Q: What does a nanobody set against a loop tyrosine of NosL, the nitrous oxide reductase accessory protein from Pseudomonadota? Here are the two starting sequences, each numbered sequentially along its chain, so antibody numbering schemes don't apply.

Target, possibly one domain of the protein: MKRRLFLAGLGAACCSRLLHAQALPKPDRKDLCPVCGMLVAKYPNWLATIVWPDGHAHFFDGAKDMFKFLQDLPKYAPGHRAGEISRILVTDFYNLERIDARQAWYVIGSDVYGPMGHEFVPLASKADAGDFQKEHKGRSVLAFDQISPALVAQVDAGKF

Starting nanobody: QVQLVESGGGSVQAGGSLRLSCAASGRKRFFFAIAWFRQAPGKERENVAVIDSGEKEKYYAESVKGRFTISRDNAKNTVYLQMNSLKPEDTAVYYCAASPGNPKNWDHELGFHYWGQGTQVTVSS

Predicted complex (target, then binder):
């Protein structure tokens, strides 16, 4: 993986532009999910993102692969530590907005499949997750910190 | 709630054309796939055409290939079915259906979560 370091210009106006330019990163048309190898720009409503302190990002075609990545950094991102991550983003199912993955709620075992099959469907609130669970026959509603590697493997295999 | 509404149905002579529209209203949602199904009198509902979110993956029933075209306008959240060279056997109630996720069985009604009320298409000899 190739890393680019930009040395930005100096001065107050330059610093103000750097702070003002802190938009959410977007995948290019050629960006691949580092877990499954699929083009992530094809499915923008399933987009998940990990942003590192230098501003570079990894993009995923769903929360499931994002969790696989987070749970095995030596495999997918050697030299990176989870404590260094600046932002983690997922896409809210109902409003189609990118939201903080650590504060999202996830529904599994529903009748809504992602691009790679069974998925952790992200919702912006517990109330929305409850609505989604009822509407789409979801089995469980989970917070970010409840999603273990064992659970990710179960969801990946369709074993709820 | 998501509501799908079909329009553009009606009566036409064989060889004619109709354009069906399907609009979504209610809670905003970007559907993974949108499909047209039809049900003729005394027959089971069958898939006619499917379009995915990328607008490049289109699927057609063999009976309509070359005559029907499905298209999508994401800005208007609307899907169209252009039906050319209509035949009496195309007479049916046409339904718009949508899936918020990847439909495993895109050619079967169980793959789709939201349905319109249907619009009648009648093709006379």
């Amino acid at each position: 993986m190739k890393r680019r370091l930009f040395l930005a210009g100096l001065g107050a106006a330059c610093c103000s532009r750097l702070l003002h330019a802190q938009a959410l990163p977007k995948p290019d048309r050629k960006d691949l999910c580092p877990v499954c190898g699929m083009l992530v720009a094809k499915y923008p409503n399933w987009l998940a993102t990990i942003v590192w302190p230098d501003g570079h990002a990894h993009f995923f075609d769903g929360a499931k692969d994002m969790f696989k990545f987070l749970q095995d950094l030596p495999k997918y991102a050697p030299g990176h530590r989870a404590g260094e991550i600046s932002r983690i983003l997922v896409t809210d199912f109902y409003n189609l907005e990118r939201i903080d993955a650590r504060q999202a709620w996830y529904v599994i075992g529903s009748d809504v499949y992602g691009p790679m099959g069974h998925e952790f469907v992200p919702l912006a609130s517990k109330a929305d997750a409850g609505d989604f669970q009822k509407e789409h026959k979801g089995r469980s509603v989970l917070a970010f910190d409840q999603i273990s590697p064992a659970l990710v493997a179960q969801v990946d295999a369709g074993k709820f | 709630q998501v509501q799908l509404v079909e329009s553009g149905g009606g009566s036409v002579q064989a060889g004619g054309s109709l354009r069906l529209s399907c609009a979504a209203s209610g809670r905003k949602r970007f559907f993974f796939a949108i499909a047209w199904f039809r049900q003729a009198p005394g027959k089971e509902r069958e898939n006619v055409a499917v379009i995915d979110s990328g607008e490049k993956e289109k699927y057609y029933a063999e009976s309509v290939k070359g005559r029907f075209t499905i298209s999508r306008d994401n800005a208007k959240n609307t899907v169209y079915l252009q039906m050319n060279s209509l035949k009496p056997e195309d007479t049916a109630v046409y339904y718009c259906a949508a899936s918020p996720g990847n439909p495993k069985n895109w050619d079967h009604e169980l793959g789709f979560h939201y349905w319109g009320q249907g619009t009648q298409v009648t093709v006379s000899s």

A: The tyrosine is the target's Y94, and the nanobody meets it with R27 in CDR1, which lies against the ring and forms a salt bridge with the target's D128. Nearby in CDR1, F30 packs on the target's N45 and L96 and makes a backbone hydrogen bond to N45, while F32 packs on Y43 and P115. In CDR3, P100 covers F93 and V112, N102 pairs backbone to backbone with Y113, K104 rests on Y113, H113 reaches D111 and H136, and Y114 hydrogen-bonds to E135 and H136. Every structure and every outcome discussed here is computed; none is a laboratory measurement.

Q: Take R27M and F30Q together, both in CDR1. What happens?

A: Predicted affinity falls, so the starting design remains the current lead. R27 gives up its charge and F30 its aromatic ring. Losing the salt bridge to the target's D128 is a plausible cost, but the model offers no reliable pose for the pair, and the two effects can't be separated.

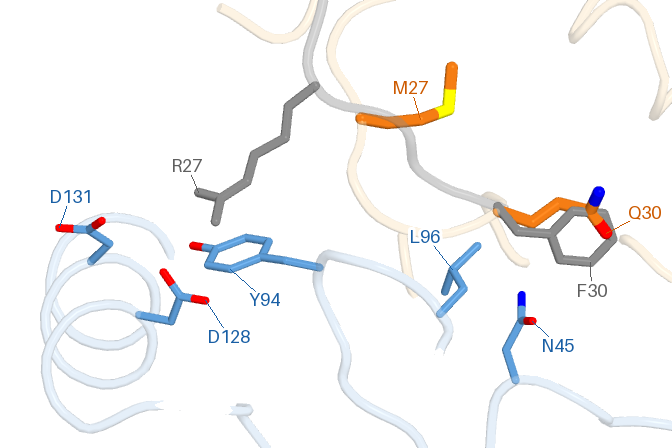
R27M and F30Q, with the variant laid onto the earlier design's pose, near the target's N45, Y94, L96, D128 and D131; the old side chains are gray, the new ones orange and the target's residues blue. Each close-up shows one of several predicted models, with close polar atoms joined by dashes; a bond that most other predictions lack is treated as absent in the text.

Q: And R27L with F32L, again in CDR1?

A: This design also falls in predicted affinity, and the lead is unchanged. Leucine at 27 can't keep the salt bridge to the target's D128. Leucine at 32 replaces the ring that packs on the target's Y43 and P115. Either loss could matter, but the new contacts aren't predicted clearly enough to say which.

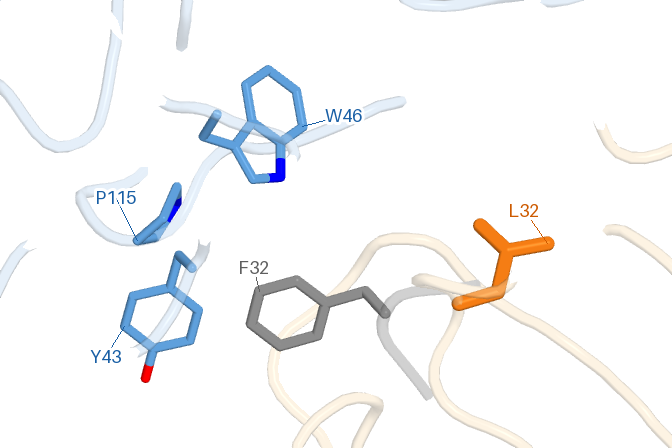
F32L, laid onto the earlier design's pose, near the target's Y43, W46 and P115.

Q: What about F30I in CDR1 combined with K104H in CDR3?

A: Predicted affinity drops again, and neither mutation is kept. F30 sits on the target's N45 and L96, and K104 on the target's Y113. Isoleucine stays greasy but loses the ring; histidine is smaller than lysine and usually carries less charge. With no dependable pose, the contacts don't explain the result.

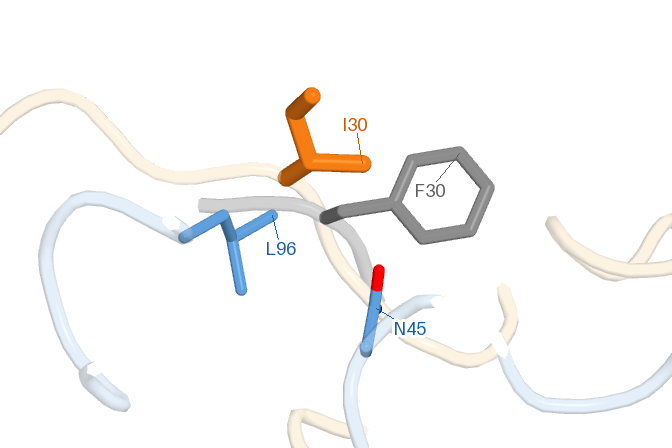
F30I near the target's N45 and L96.

Q: Now a single mutation: R27Q. Does a polar side chain without the charge do the job?

A: No, predicted affinity falls, and this time one mutation accounts for it. Glutamine is polar but neutral, so it can't form the salt bridge that R27 makes with the target's D128. That is the likeliest reason, though the variant's own contacts remain uncertain. R27 stays in the lead.

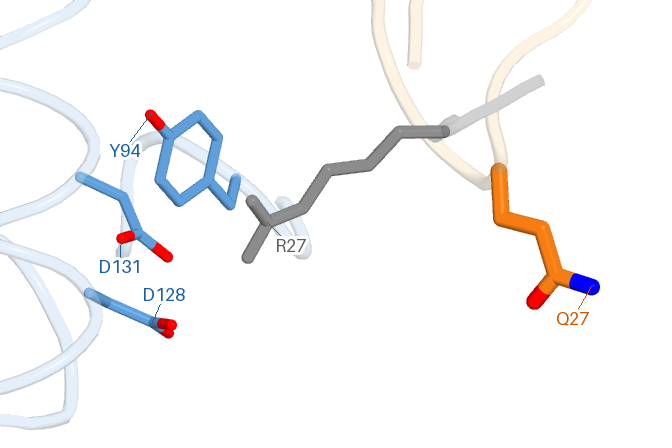
R27Q, laid onto the earlier design's pose, near the target's Y94, D128 and D131.

Q: F30L, also alone?

A: It lowers predicted affinity, so F30 stays. Leucine is hydrophobic, as phenylalanine is, yet it doesn't substitute for it against the target's N45 and L96. Greasiness by itself seems not to be enough here, but the pose is too uncertain to show what goes missing.

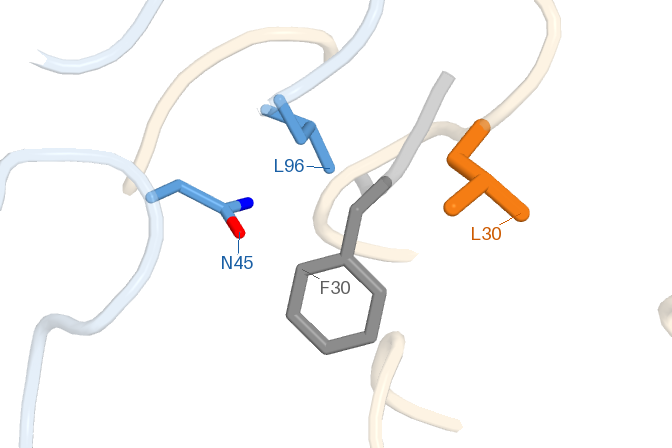
F30L near the target's N45 and L96.

Q: Next come four mutations at once: K28T in CDR1, and P100V, N102M and H108D in CDR3. How does the set fare?

A: Predicted affinity rises, and all four pass into the current lead. The clearest change is at 102: asparagine packs on the target's Y113, whereas methionine packs on Y43, G114 and P115 and keeps the backbone pairing with Y113. A larger, hydrophobic side chain plausibly suits that patch. V100 still covers F93 and V112, T28 only brushes F93 and Y94, and D108 has no lasting contact with the target. F32 loses its packing on Y43 and P115, while Y114 now packs on E135 and H136. Credit belongs to the set, not to any one member.

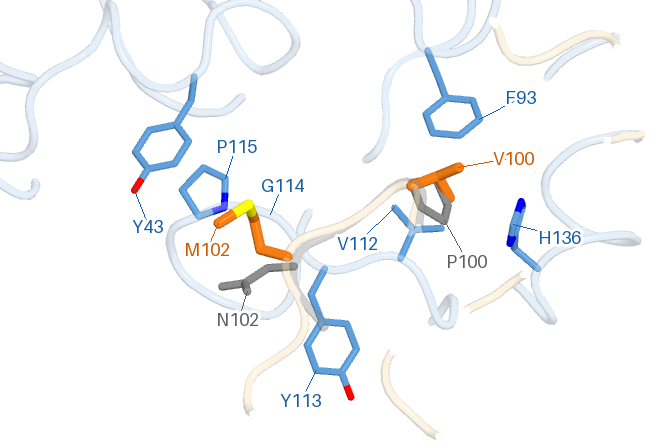
N102M and P100V near the target's Y43, F93, V112, Y113, G114, P115 and H136.

Q: Starting from that lead, try F32A in CDR1 with G101E, H113E and Y114T in CDR3.

A: Predicted affinity falls steeply, and the lead holds. H113 hydrogen-bonds to the backbone of the target's D111 and packs on D111, V112 and H136; Y114 bonds to and packs on E135 and H136. Putting a glutamate at 113, beside the target's acidic D111, may bring repulsion. F32 has no steady contact in this lead and G101 only grazes the target, but the four effects can't be told apart.

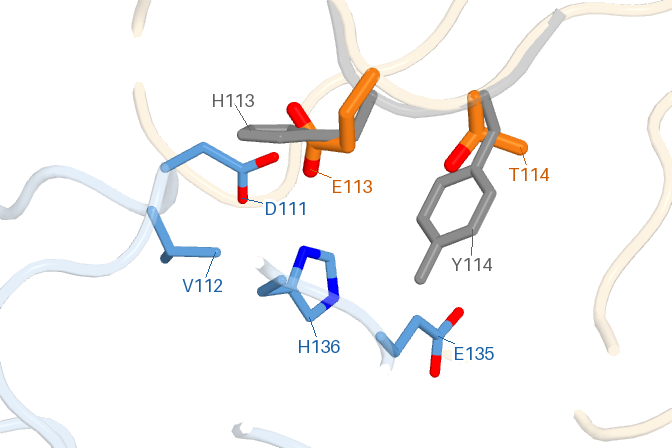
H113E and Y114T, laid onto the earlier design's pose, near the target's D111, V112, E135 and H136.

Q: F30K in CDR1 and Y114M in CDR3?

A: This pair is predicted to bind far more weakly, so both positions stay as they are. Methionine has no hydroxyl, so it can't replace the hydrogen bonds from Y114 to the target's E135 and H136. F30K also swaps a ring on N45 and L96 for a charged chain. Which change costs more is unresolved, as no trustworthy pose emerges.

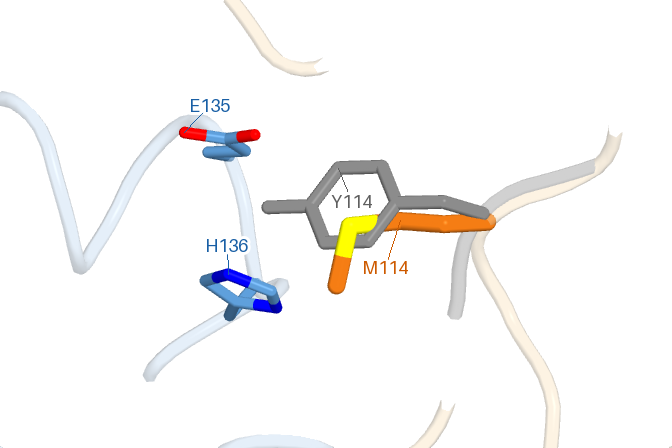
Y114M, laid onto the earlier design's pose, near the target's E135 and H136.

Q: Then R27Q, R29N and F32V in CDR1, plus K104Q in CDR3?

A: Another large fall in predicted affinity, and nothing is carried forward. Three positive charges disappear together. In the lead, R27 forms salt bridges with the target's D128 and D131, so lost charge is a reasonable suspect. R29 merely skims Y94, N95 and L96, K104 packs on Y113, and F32 has no firm partner. The design doesn't isolate any of them.

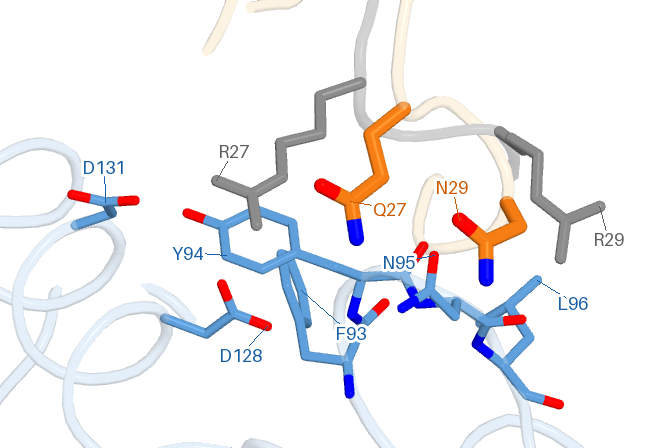
R27Q and R29N, laid onto the earlier design's pose, near the target's F93, Y94, N95, L96, D128 and D131.

Q: What if F30N in CDR1 is paired with K104P in CDR3?

A: Here predicted affinity rises, and N30 and P104 join the lead. F30 packs on the target's N45 and L96; N30 packs on F93 and L96 instead. A small polar side chain may fit this mixed surface, where hydrophobic replacements have not helped. P104 loses K104's contact with Y113, and H113 no longer packs on V112. Which mutation brings the gain isn't settled by this pair.

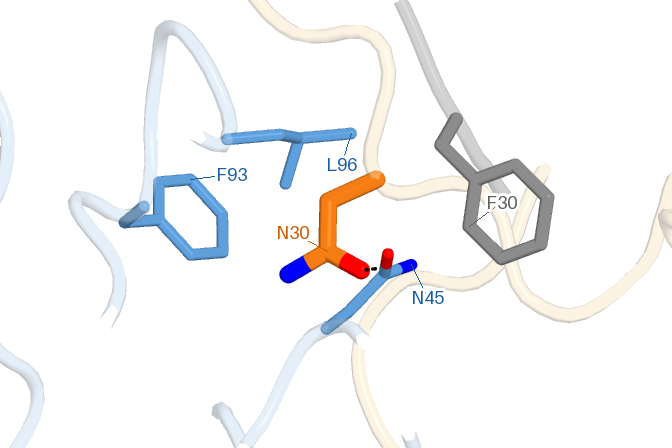
F30N near the target's N45, F93 and L96.

Q: With asparagine now at 30, consider R27Y and N30Q in CDR1 with G101S and Y114L in CDR3.

A: The predicted affinity of this design falls heavily, and the lead is untouched. R27Y keeps an aromatic surface for the target's Y94 but drops the charge that pairs with D128. N30Q keeps the amide on a longer chain, and Y114L can't hydrogen-bond to E135 or H136. Any of these may contribute, G101S included, since the contacts aren't confidently modelled.

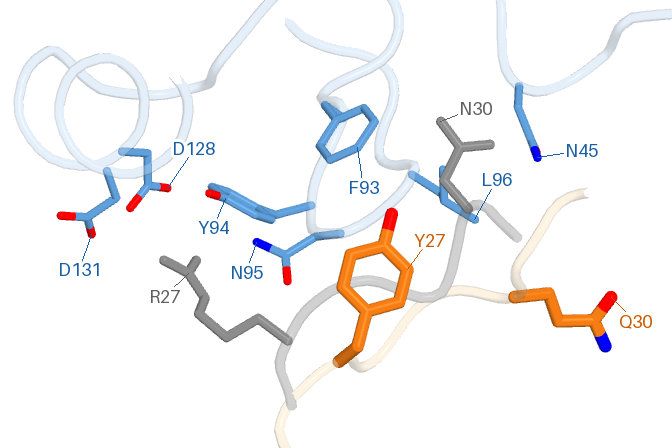
R27Y and N30Q, laid onto the earlier design's pose, near the target's N45, F93, Y94, N95, L96, D128 and D131.

Q: G101E and M102I, neighbours in CDR3?

A: Predicted affinity falls sharply, so G101 and M102 remain. Glycine at 101 lies just within reach of the target's W46, V112 and Y113, and a bulky, charged glutamate may not be tolerated there. M102 packs on Y43, G114 and P115, but the pair doesn't show whether isoleucine harms that contact.

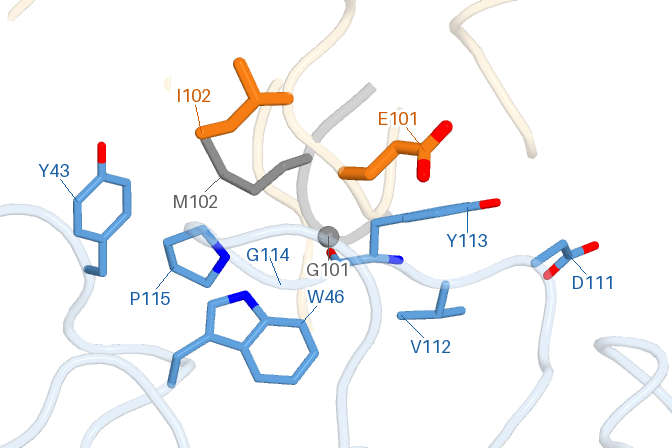
M102I and G101E near the target's Y43, W46, D111, V112, Y113, G114 and P115.

Q: N30I in CDR1, along with V100A, G101E and D107T in CDR3?

A: It fares far worse in predicted affinity, and all four are dropped. N30I removes the polar group that faces the target's F93 and L96, and V100A trims the side chain covering F93 and V112. G101E adds bulk and charge, while D107 has no steady contact to lose. The blame can't be divided, because the variant's pose is unreliable.

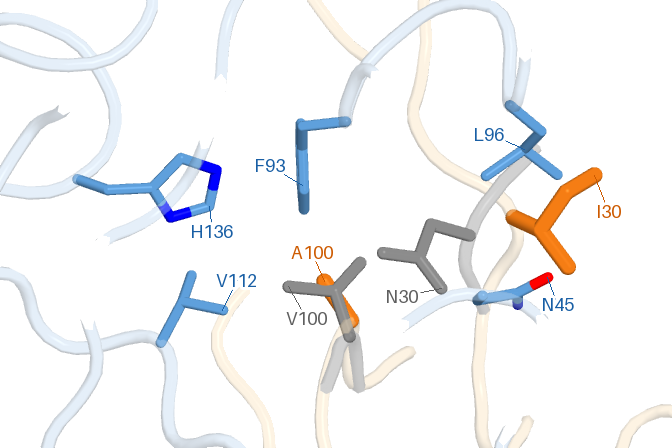
N30I and V100A, laid onto the earlier design's pose, near the target's N45, F93, L96, V112 and H136.

Q: Y114G on its own gives a cleaner test. What does it show?

A: Predicted affinity falls, and the single mutation is responsible. Y114 hydrogen-bonds to and packs on the target's E135 and H136; G114 keeps no steady contact with the target. Glycine has no side chain to replace those contacts, which probably explains the loss. Y114 stays.

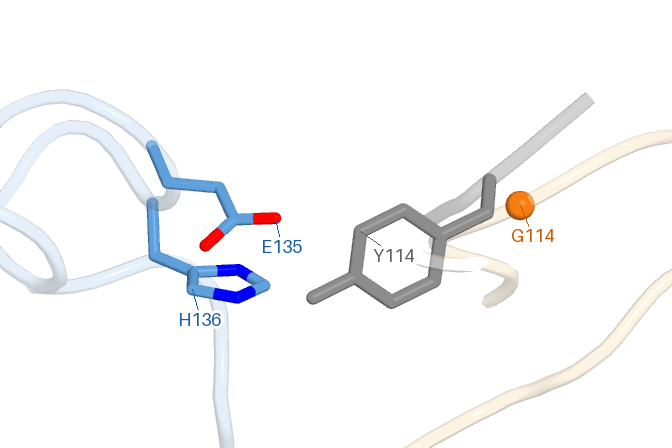
Y114G near the target's E135 and H136.

Q: R27L in CDR1 with M102F in CDR3?

A: Predicted affinity falls, even though F102 holds on to every contact of M102 and adds packing on the target's Y113. L27 only grazes Y94 and has lost the salt bridge to D128, a likely cost. R29 gains a backbone hydrogen bond to N45 and packing on L96, but V100 loses V112. The lead keeps R27 and M102, with the effect of phenylalanine at 102 unresolved.

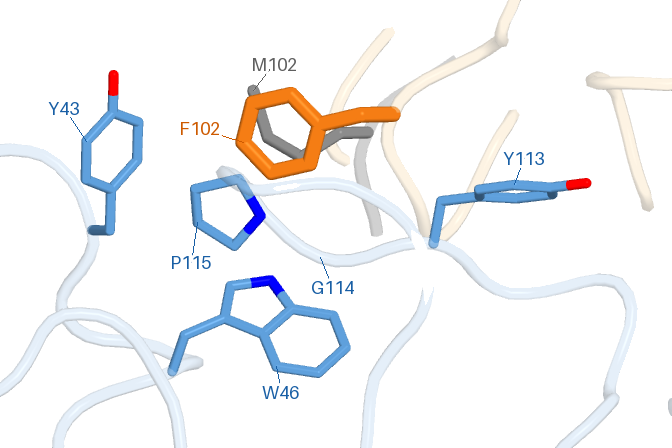
M102F near the target's Y43, W46, Y113, G114 and P115.

Q: And R27H with M102V?

A: Predicted affinity rises, and both enter the lead. H27 gives up the salt bridge to the target's D128, but its side chain hydrogen-bonds to the backbone of Y94, which may compensate. V102 keeps M102's packing on Y43, G114 and P115 as well as the backbone pairing with Y113. F32 regains Y43, E55 packs on K42 and P104 on Y113. In exchange, V100 loses V112 and Y114 loses H136. The two mutations share the credit.

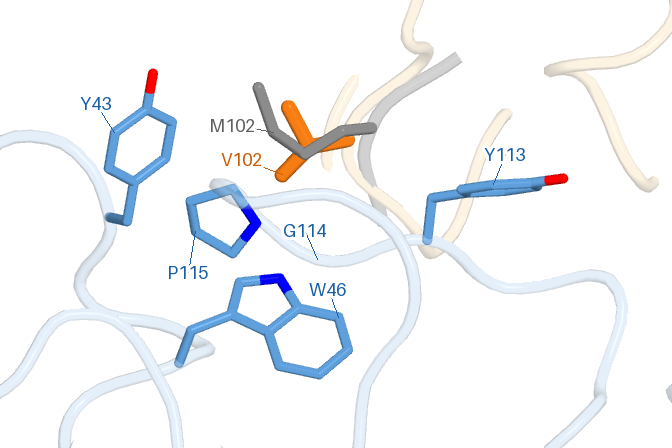
M102V near the target's Y43, W46, Y113, G114 and P115.

Q: N30V in CDR1 and G101Y in CDR3?

A: Predicted affinity falls by a wide margin, and the lead stands. The side chain of N30 now hydrogen-bonds to the backbone of the target's F93, which valine can't do. G101Y puts a large ring where glycine only touches W46, V112 and Y113 lightly. Both are plausible problems, but they arrive together and without a dependable pose.

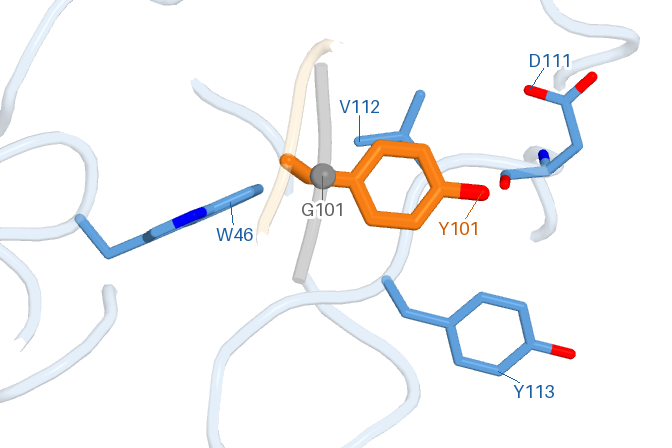
G101Y, laid onto the earlier design's pose, near the target's W46, D111, V112 and Y113.

Q: P104K returns CDR3 to its original lysine. What does that do to the current lead?

A: Predicted affinity rises, and K104 is carried forward. Its own contacts don't explain why: P104 packs on the target's Y113, whereas K104 has no steady partner. Elsewhere, N30 gains a backbone hydrogen bond to N45, and E55 loses K42. Since this is a single mutation, lysine is favored over proline in this setting, even if the reason stays open.

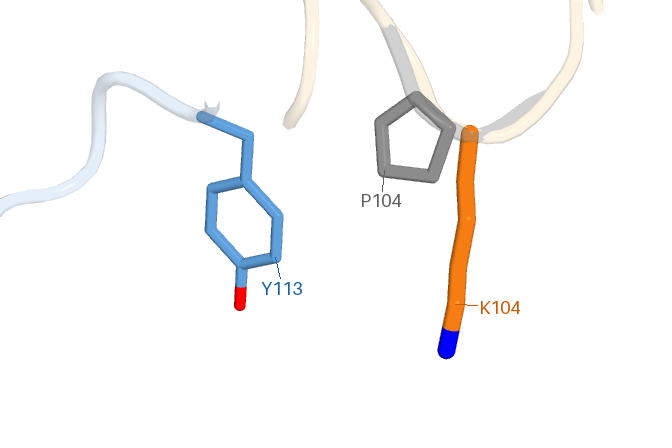
P104K near the target's Y113.

Q: Which design is the overall best, and how does it compare with the start?

A: It is this last one, with a predicted affinity far above the start's and a confidently modelled interface. It differs from the start by R27H, K28T, F30N, P100V, N102V and H108D.

Best design: QVQLVESGGGSVQAGGSLRLSCAASGHTRNFFAIAWFRQAPGKERENVAVIDSGEKEKYYAESVKGRFTISRDNAKNTVYLQMNSLKPEDTAVYYCAASVGVPKNWDDELGFHYWGQGTQVTVSS

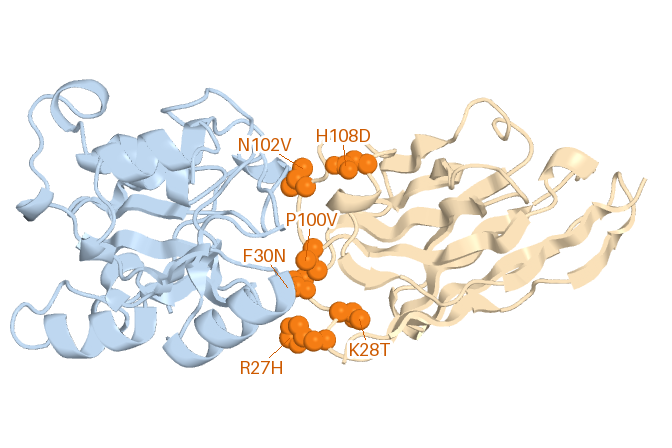
The whole final complex, with the target in pale blue, the binder in pale orange and the side chains that differ from the start as orange spheres.

Q: So what does this target want from a binder?

A: The predictions favor a polar CDR1 edge beside the target's F93, Y94, N95 and L96. At 27, arginine works through charge and histidine through a hydrogen bond to the backbone of Y94; glutamine alone loses ground, and designs with methionine, leucine or tyrosine also fall. At 30, asparagine bonds to the backbone of F93, whereas leucine alone fails in place of the original phenylalanine, and isoleucine, valine, lysine and glutamine appear only in losing combinations. Keep R29, which reaches N95 and L96, and F32, which packs on Y43, though neither has been tested alone.

In CDR3, the predictions favor a modest hydrophobic side chain at 100 against F93 and valine at 102 against Y43, G114 and P115, though both arrived in company. Keep H113 near D111 and avoid an acid there, a caution that rests on one combined design. Y114 has the firmest support: its bond to E135 survives to the end, and removing the side chain alone costs predicted affinity. Leave G101 as glycine, since every design that enlarges it falls sharply, always with other mutations present. Lysine beats proline at 104 in the final setting, for reasons the contacts don't reveal.